# Recognition of a HicB family antitoxin by a minibinder

The target was a type II toxin-antitoxin system HicB family antitoxin from Alicyclobacillus macrosporangiidus.

Target sequence: MLEVPQIERYLFPCVFLAEPGGSYAVVFPDLENQGAYSCGSNLREAYKNAREVLEMVLRQMKKEGTPIPEPSKPEDITWHNEYEGYGGFVSLIEAWMENEDNERNRSVRVNCTIPRWMKEYADEEGLNYSQILQNGIRRQLHIEHVSG

Starting binder: MTKEEAYQRAYELLLEEVNKDPDVPKDDPKYLRRAWRAAYKRAIEELKDFDDSEIRNISSEVLFDYQQAVKAAKKQ

Folding the sequences together gives this model.
């Protein structure tokens, strides 16, 4: 019997640290000892990468049975930029995860098209098309988590 | 090259970067971030069969696994 997968939503603060040349470092203070680092060549890319690394780390922690910590309040987070004259800021990053079931959750290819303006904005925002499509399908099938 | 071979190479690159300064603790967050960043940059240059997002995912998995190994070694 197959159980309907549930979507779990997590919200963690992330520090973005500006670097010479316009790139950004990405750090999750609550998950620093779990390898939650990334970077991006510009802010948009760094933001996209922050969402992806958060999802990966949380998924692996759940798989290994490591307790997911309570997120810090963003106003309590301090940061230090090693590059003199360069700053940083705290942002909130949301990750969505399905319950792990490798056999039921094997991905398959789907071909589709969307309007050009939609693609341009989606690419600029770093949206995950596969995740959005899956969420839309779950909503249509009425199998999403009640709280989400 | 296979994804498993790419993972192994990315792990080797991380180890090389981490071991450049043996006096710094292996779990020092600033040092580890610098080592990971250097290893990731090298992986982008070496693992040409993979696109940037695949390499980033592999490098992140490597870092996660490395930190778990360091934690396990400290428990003994």
């Amino acid at each position: 019997m197959l159980e309907v997968p549930q979507i779990e939503r997590y919200l963690f603060p992330c520090v973005f640290l500006a670097e010479p040349g316009g790139s950004y470092a990405v750090v999750f203070p609550d998950l620093e000892n779990q390898g939650a680092y990334s970077c991006g060549s510009n802010l948009r890319e760094a933001y996209k990468n922050a969402r992806e690394v958060l999802e990966m780390v949380l998924r692996q922690m759940k798989k290994e049975g490591t307790p997911i910590p309570e997120p810090s309040k963003p106003e309590d987070i301090t940061w230090h930029n090693e590059y003199e004259g360069y700053g940083g800021f705290v942002s909130l990053i949301e990750a969505w995860m399905e319950n792990e079931d490798n056999e039921r959750n094997r991905s398959v290819r789907v071909n589709c098209t969307i309007p050009r303006w939609m693609k341009e904005y989606a690419d600029e925002e770093g949206l995950n098309y596969s995740q959005i499509l899956q969420n839309g399908i779950r909503r249509q099938l009425h199998i999403e988590h009640v709280s989400g | 090259m296979t994804k498993e071979e790419a993972y192994q190479r990315a792990y080797e690159l991380l180890l090389e970067e981490v071991n450049k300064d043996p006096d710094v603790p292996k779990d020092d967050p600033k040092y580890l971030r610098r080592a990971w960043r250097a290893a990731y940059k090298r992986a982008i240059e070496e693992l040409k069969d993979f696109d940037d997002s695949e390499i980033r995912n592999i490098s992140s998995e490597v870092l996660f696994d490395y930190q778990q190994a360091v934690k396990a070694a400290k428990k003994q």

All structures and effects described here came from computational prediction, not measurement.

## The charged face of helix 2 and its partner, helix 3

Round 1 made R34G+F64E in the starting binder, the first template. R34, in helix 2, had formed a salt bridge with target E82, while F64, in helix 3, lay against target Q34, Q60, M61 and E64. The variant was predicted to associate far less readily than the template. No reliable binding mode emerged. Glycine removed an ion pair and glutamate put charge beside an acidic target residue, so either could have been responsible.

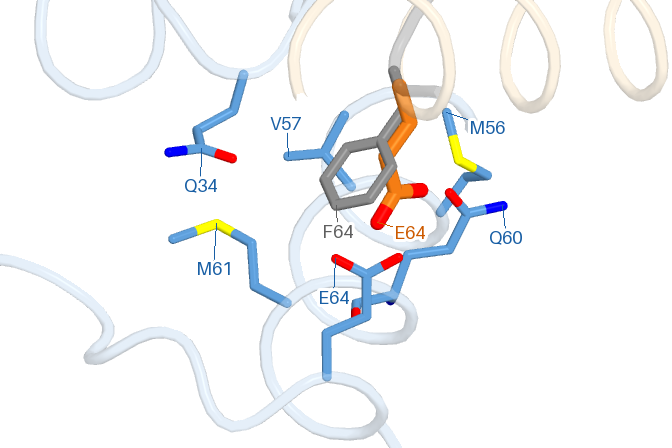
F64E laid onto the earlier pose near target Q34, Q60, M61 and E64, with the old side chain gray, the new one orange and target residues blue. Dashes in these pictures mark polar contacts in a single prediction; only those that persist from model to model count as bonds in the text.

Round 2 introduced R33K+N57D. Binder R33 had rested on target V27 and Y37 and paired with E32, whereas binder N57 only grazed target E52. Predicted affinity turned out far lower, and the complex could not be placed with confidence. Lysine keeps arginine's charge but lacks its flat guanidinium group, and aspartate may have been repelled by E52.

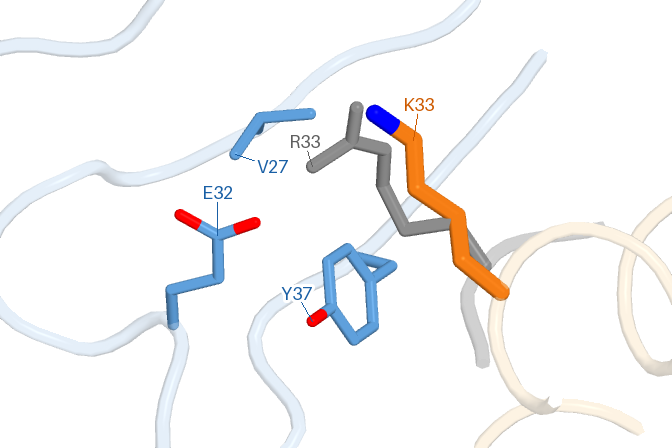
R33K beside target V27, E32 and Y37.

Round 3 tested R56L+E61K in helix 3. R56 had hydrogen-bonded to target N49 and paired with E52, close to the like charge of K48; E61 brushed target M56 and Q60. The edits left predicted binding about as it was, and the template stood. Leucine settled against target N49, E52 and V53, lysine met target Q60, and binder S53 gained a hydrogen bond to target E52. New packing may have offset the lost salt bridge.

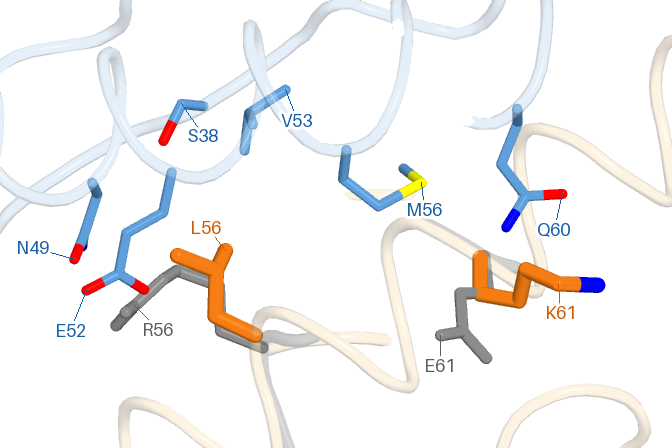
R56L+E61K with target N49, E52, V53 and Q60.

Round 4 combined R34Y+R37Y in helix 2. R34 had paired with target E82, and R37 with target E19 while leaning on C39. This was a large loss for predicted binding. The variant had no dependable pose, plausibly because neutral rings could not replace ion pairs with the target's glutamates.

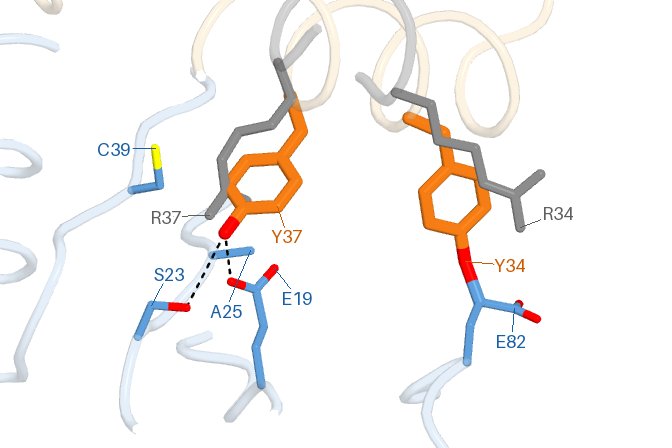
R34Y+R37Y near target E19, C39 and E82.

Round 5 made R33Y+R56K, replacing the binder arginines that met target V27, E32 and Y37, and target N49 and E52, respectively. Association was predicted to be far poorer than the template's, with no trustworthy arrangement of the chains. Since position 56 had tolerated leucine, suspicion fell more on R33Y, although neither edit was isolated.

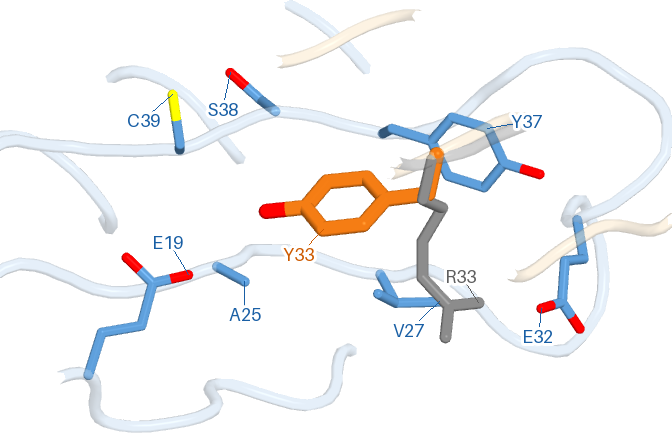
R33Y laid onto the earlier pose among target V27, E32 and Y37.

## Helix 3 and the surface around target Y37

Round 6 tried E61Q+L63M. Binder E61 had skimmed target M56 and Q60, and binder L63 had lain on target G35 and Y37. Computed affinity came out higher, and the variant became the template. Both new residues kept their predecessors' partners, so the contacts did not explain the gain. Flexible methionine may simply have fitted the tyrosine better.

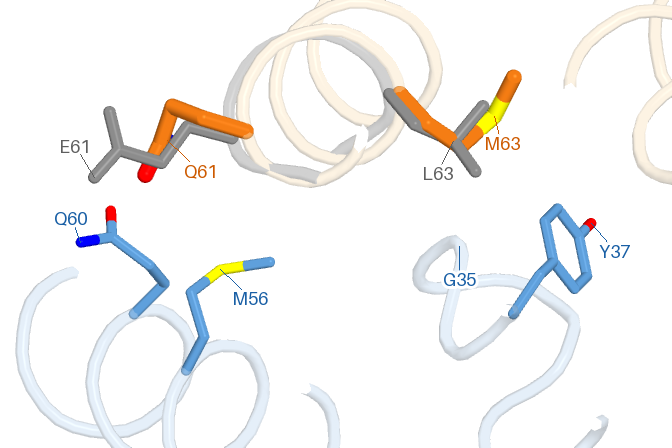
E61Q+L63M beside target G35, Y37, M56 and Q60.

Round 7 introduced L32Q+R56M. Binder L32 had just reached target Y37, while binder R56 engaged target N49 and E52. Predicted binding stayed about level, and the template was retained. Glutamine remained peripheral, and methionine rested on target C39 and N49. As with leucine, a sizeable nonpolar chain seemed able to stand in for R56.

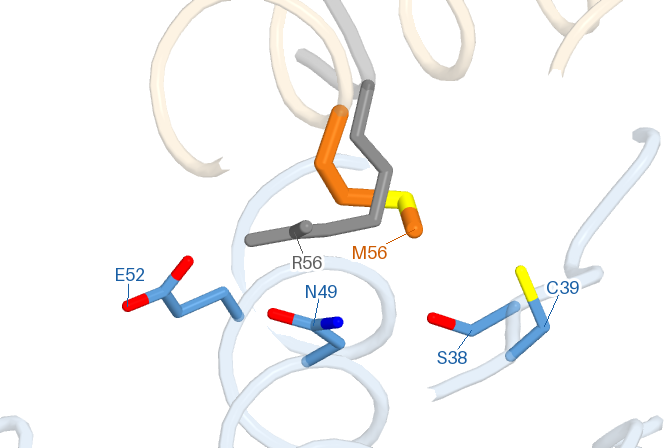
R56M with target C39, N49 and E52.

Round 8 tested R33M+Q67D. In the template, R33 lay on target V27 and Y37, while Q67 touched target N33 and hydrogen-bonded to Y37 and the backbone of E32. The pair amounted to a heavy loss in predicted binding, leaving no credible pose. Aspartate may have been unwelcome near backbone carbonyls, and methionine, despite its length, lacked arginine's charge.

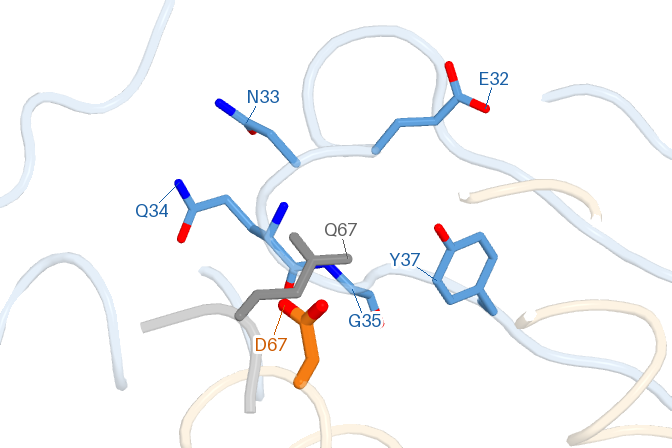
Q67D near target E32, N33 and Y37.

Round 9 made R34Y+R37W. Binder R34 now only brushed target E82, but R37 still paired with target E19 and touched C39. The variant was expected to associate far less readily, and its placement was again unreliable. The resemblance to round 4 suggested that aromatic bulk suited this acidic patch poorly, though R34Y was common to both.

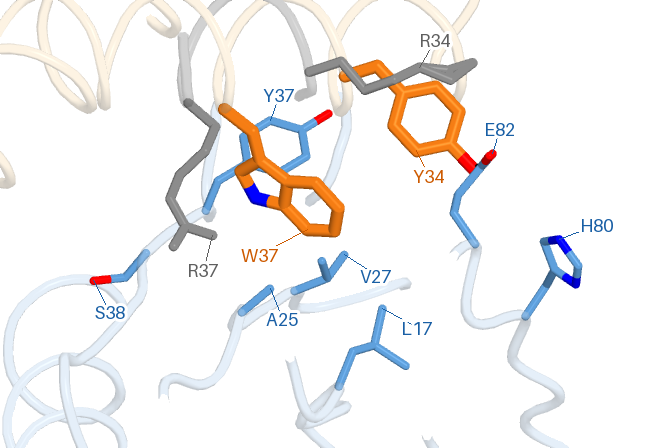
R34Y+R37W near target A25, V27, Y37 and E82.

Round 10 combined S60N+Q67A. Binder S60 had made glancing contact with target Y37, V53 and M56, and binder Q67 had bonded to target Y37 and the E32 backbone. Predicted affinity turned out higher, and both edits were carried forward. Asparagine reached target V53, alanine sat against target Q34, and binder L32 closed on target Y37. The glutamine's hydrogen bonds were apparently dispensable, perhaps because a small, helix-favoring residue allowed a closer fit.

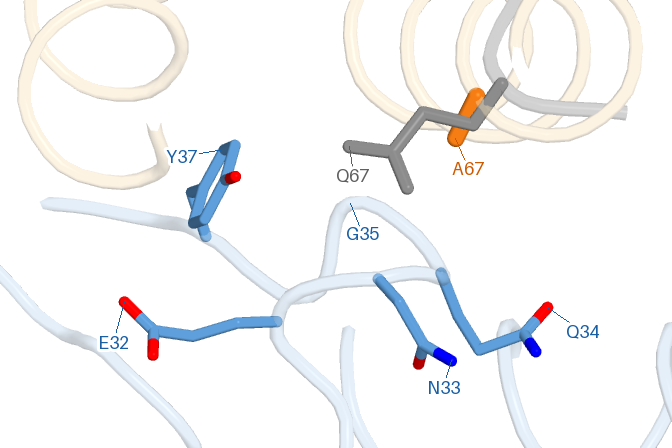
Q67A beside target E32, N33, Q34 and Y37.

Round 11 tried W36Y+M63A. W36, in helix 2, had spanned target Y37, S38 and C39, and binder M63 had covered target G35 and Y37. The edits weakened predicted binding. Tyrosine retained only Y37, alanine scarcely reached target Q34 and G35, and binder F64 lost target M61. Both smaller side chains probably left surface uncovered.

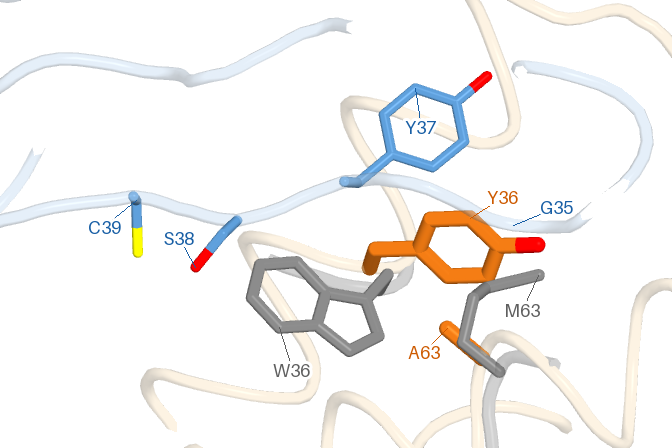
W36Y+M63A with target G35, Y37, S38 and C39.

## Along the target helix from E45 to Q60

Round 12 introduced N57R+F64I. Binder N57 had hardly touched target E52, while binder F64 lay among target Q34, V57, Q60, M61 and E64. This counted as a gain for predicted binding and gave the next template. Arginine formed a salt bridge with E52, isoleucine fitted against target M56, V57 and Q60, and binder N60 and Q61 also came to rest on M56. The added ion pair, the regrouping around the methionine, or both could have helped.

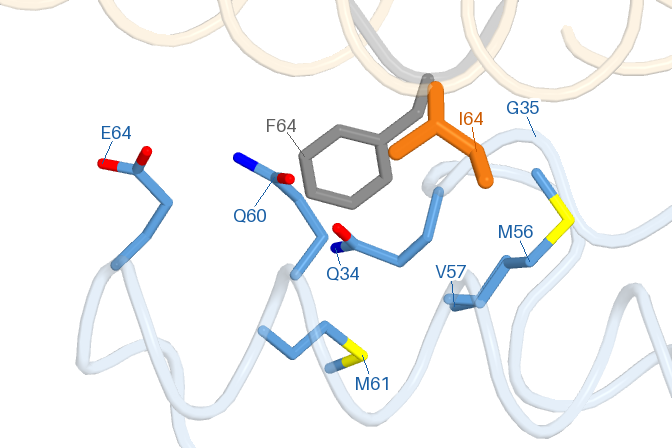
F64I among target Q34, M56, V57, Q60 and M61.

Round 13 tested W36F+N60Y. Binder W36 had covered target Y37 through C39, and binder N60 had touched target V53 and M56 and hydrogen-bonded to the Y37 backbone. The variant was predicted to associate less readily than the template. Tyrosine bonded to target S38 and lay against E52, V53 and M56, but phenylalanine only grazed target Y37. The new contacts seemingly failed to make up for the missing indole, or the tyrosine itself crowded the interface.

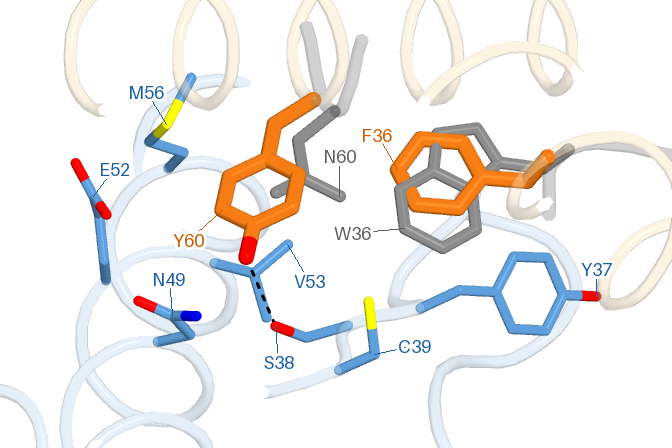
W36F+N60Y with target Y37, S38, C39, V53 and M56.

Round 14 made L32N+S53D. Binder L32 was again only skimming target Y37, and S53, in helix 3, had no lasting target contact. Modelled affinity was higher, and the variant took over as template. Asparagine stayed marginal, while aspartate formed a salt bridge with target K48 despite nearby E45. That pairing was the likelier source of the gain, though it was not tested alone.

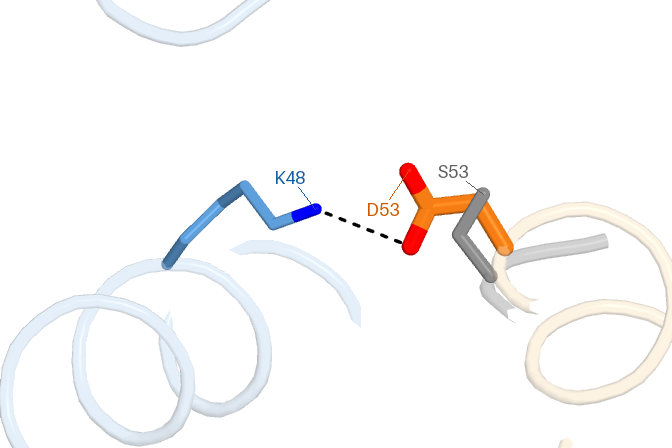
S53D beside target K48.

## The target strands and the central contacts

Round 15 combined W36Y+R37M. Binder W36 had lain across target Y37, S38 and C39, and binder R37 had paired with target E19 while touching C39. Their effect was to weaken predicted binding. Tyrosine kept Y37 and S38 but missed C39; methionine kept C39 but gave up the salt bridge. Reduced coverage and lost charge pairing were both plausible costs.

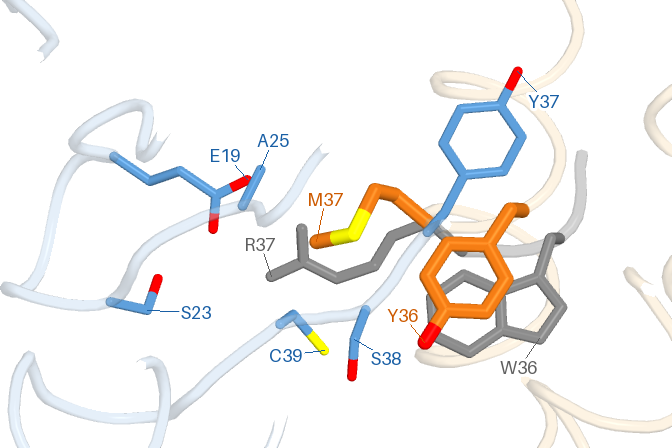
W36Y+R37M near target E19, Y37, S38 and C39.

Round 16 tried M63S+I64N. Binder M63 had rested on target Y37, and binder I64 on target M56, V57 and Q60. The result was a large loss for predicted binding. Serine and asparagine hydrogen-bonded to the target backbone at G35 and Q34, respectively, but contact with V57 disappeared. Such bonds, formed at the price of shedding water, were probably poor substitutes for hydrophobic burial.

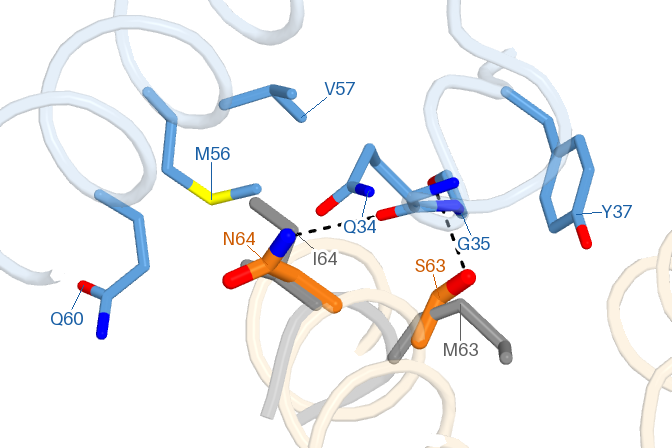
M63S+I64N with target Q34, G35, Y37, M56 and V57.

Round 17 introduced R56S+Q68L. Binder R56 had engaged target N49 and E52, while binder Q68 had no persistent partner. The variant was expected to associate less readily. Serine barely reached target S38 and N49, and leucine only brushed target Q60 and E64. Unlike the earlier leucine and methionine at position 56, serine seemed too short to replace arginine's bonds with packing.

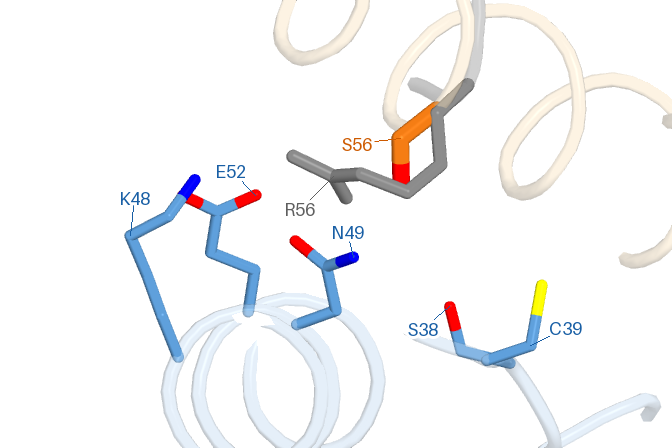
R56S near target S38, N49 and E52.

Round 18 tested R56G+R57N. Both binder arginines had paired with target E52, and R56 had also bonded to N49. Predicted affinity fell far below the template's. Glycine held no stable contact, and asparagine merely grazed target E52 and M56. Leaving E52 without either partner probably mattered, and glycine may also have loosened the helix.

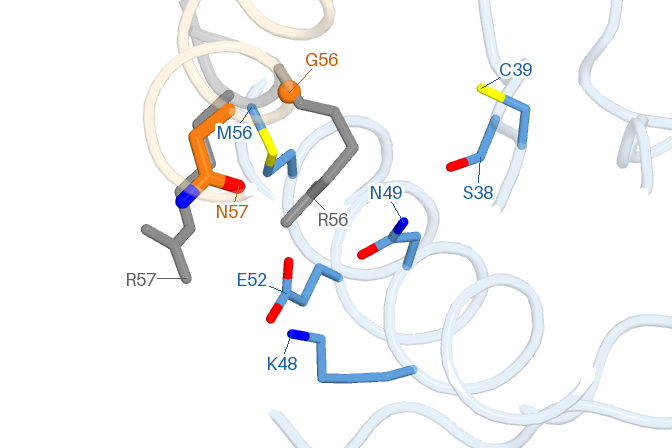
R56G+R57N beside target N49, E52 and M56.

## The assembled interface

The best design was the template from round 14, carrying L32N+S53D+N57R+S60N+E61Q+L63M+F64I+Q67A. It had a confidently modelled interface and was predicted to bind far better than the starting binder.

Its sequence: MTKEEAYQRAYELLLEEVNKDPDVPKDDPKYNRRAWRAAYKRAIEELKDFDDDEIRRISNQVMIDYAQAVKAAKKQ

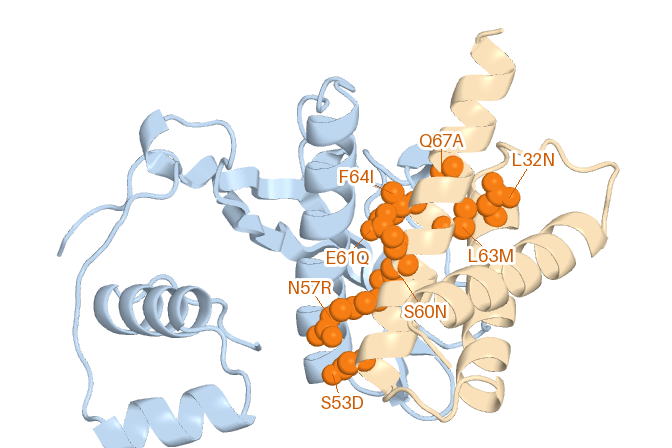
The whole final complex, with the target pale blue, the binder pale orange and side chains that differ from the start shown as orange spheres.

Because edits always came in pairs, individual preferences remained inferences. On binder helix 2, the predictions favored arginines at 33, 34 and 37, facing target E32, E82 and E19, and tryptophan at 36 across target Y37 to C39. Y40 also touched target C39 but was never varied.

On helix 3, they favored aspartate at 53 opposite target K48, arginine at 57 opposite E52, and arginine or a sizeable nonpolar chain at 56 against N49. Farther along, they favored methionine at 63 on target Y37, isoleucine at 64 on M56 and V57, neutral amides at 60 and 61, and alanine at 67.

The changes to avoid, by these predictions, were replacing the helix 2 arginines, shrinking the side chains at 36, 56 or 63, placing acids at 57, 64 or 67, and trading the hydrophobic pair at 63 and 64 for polar residues.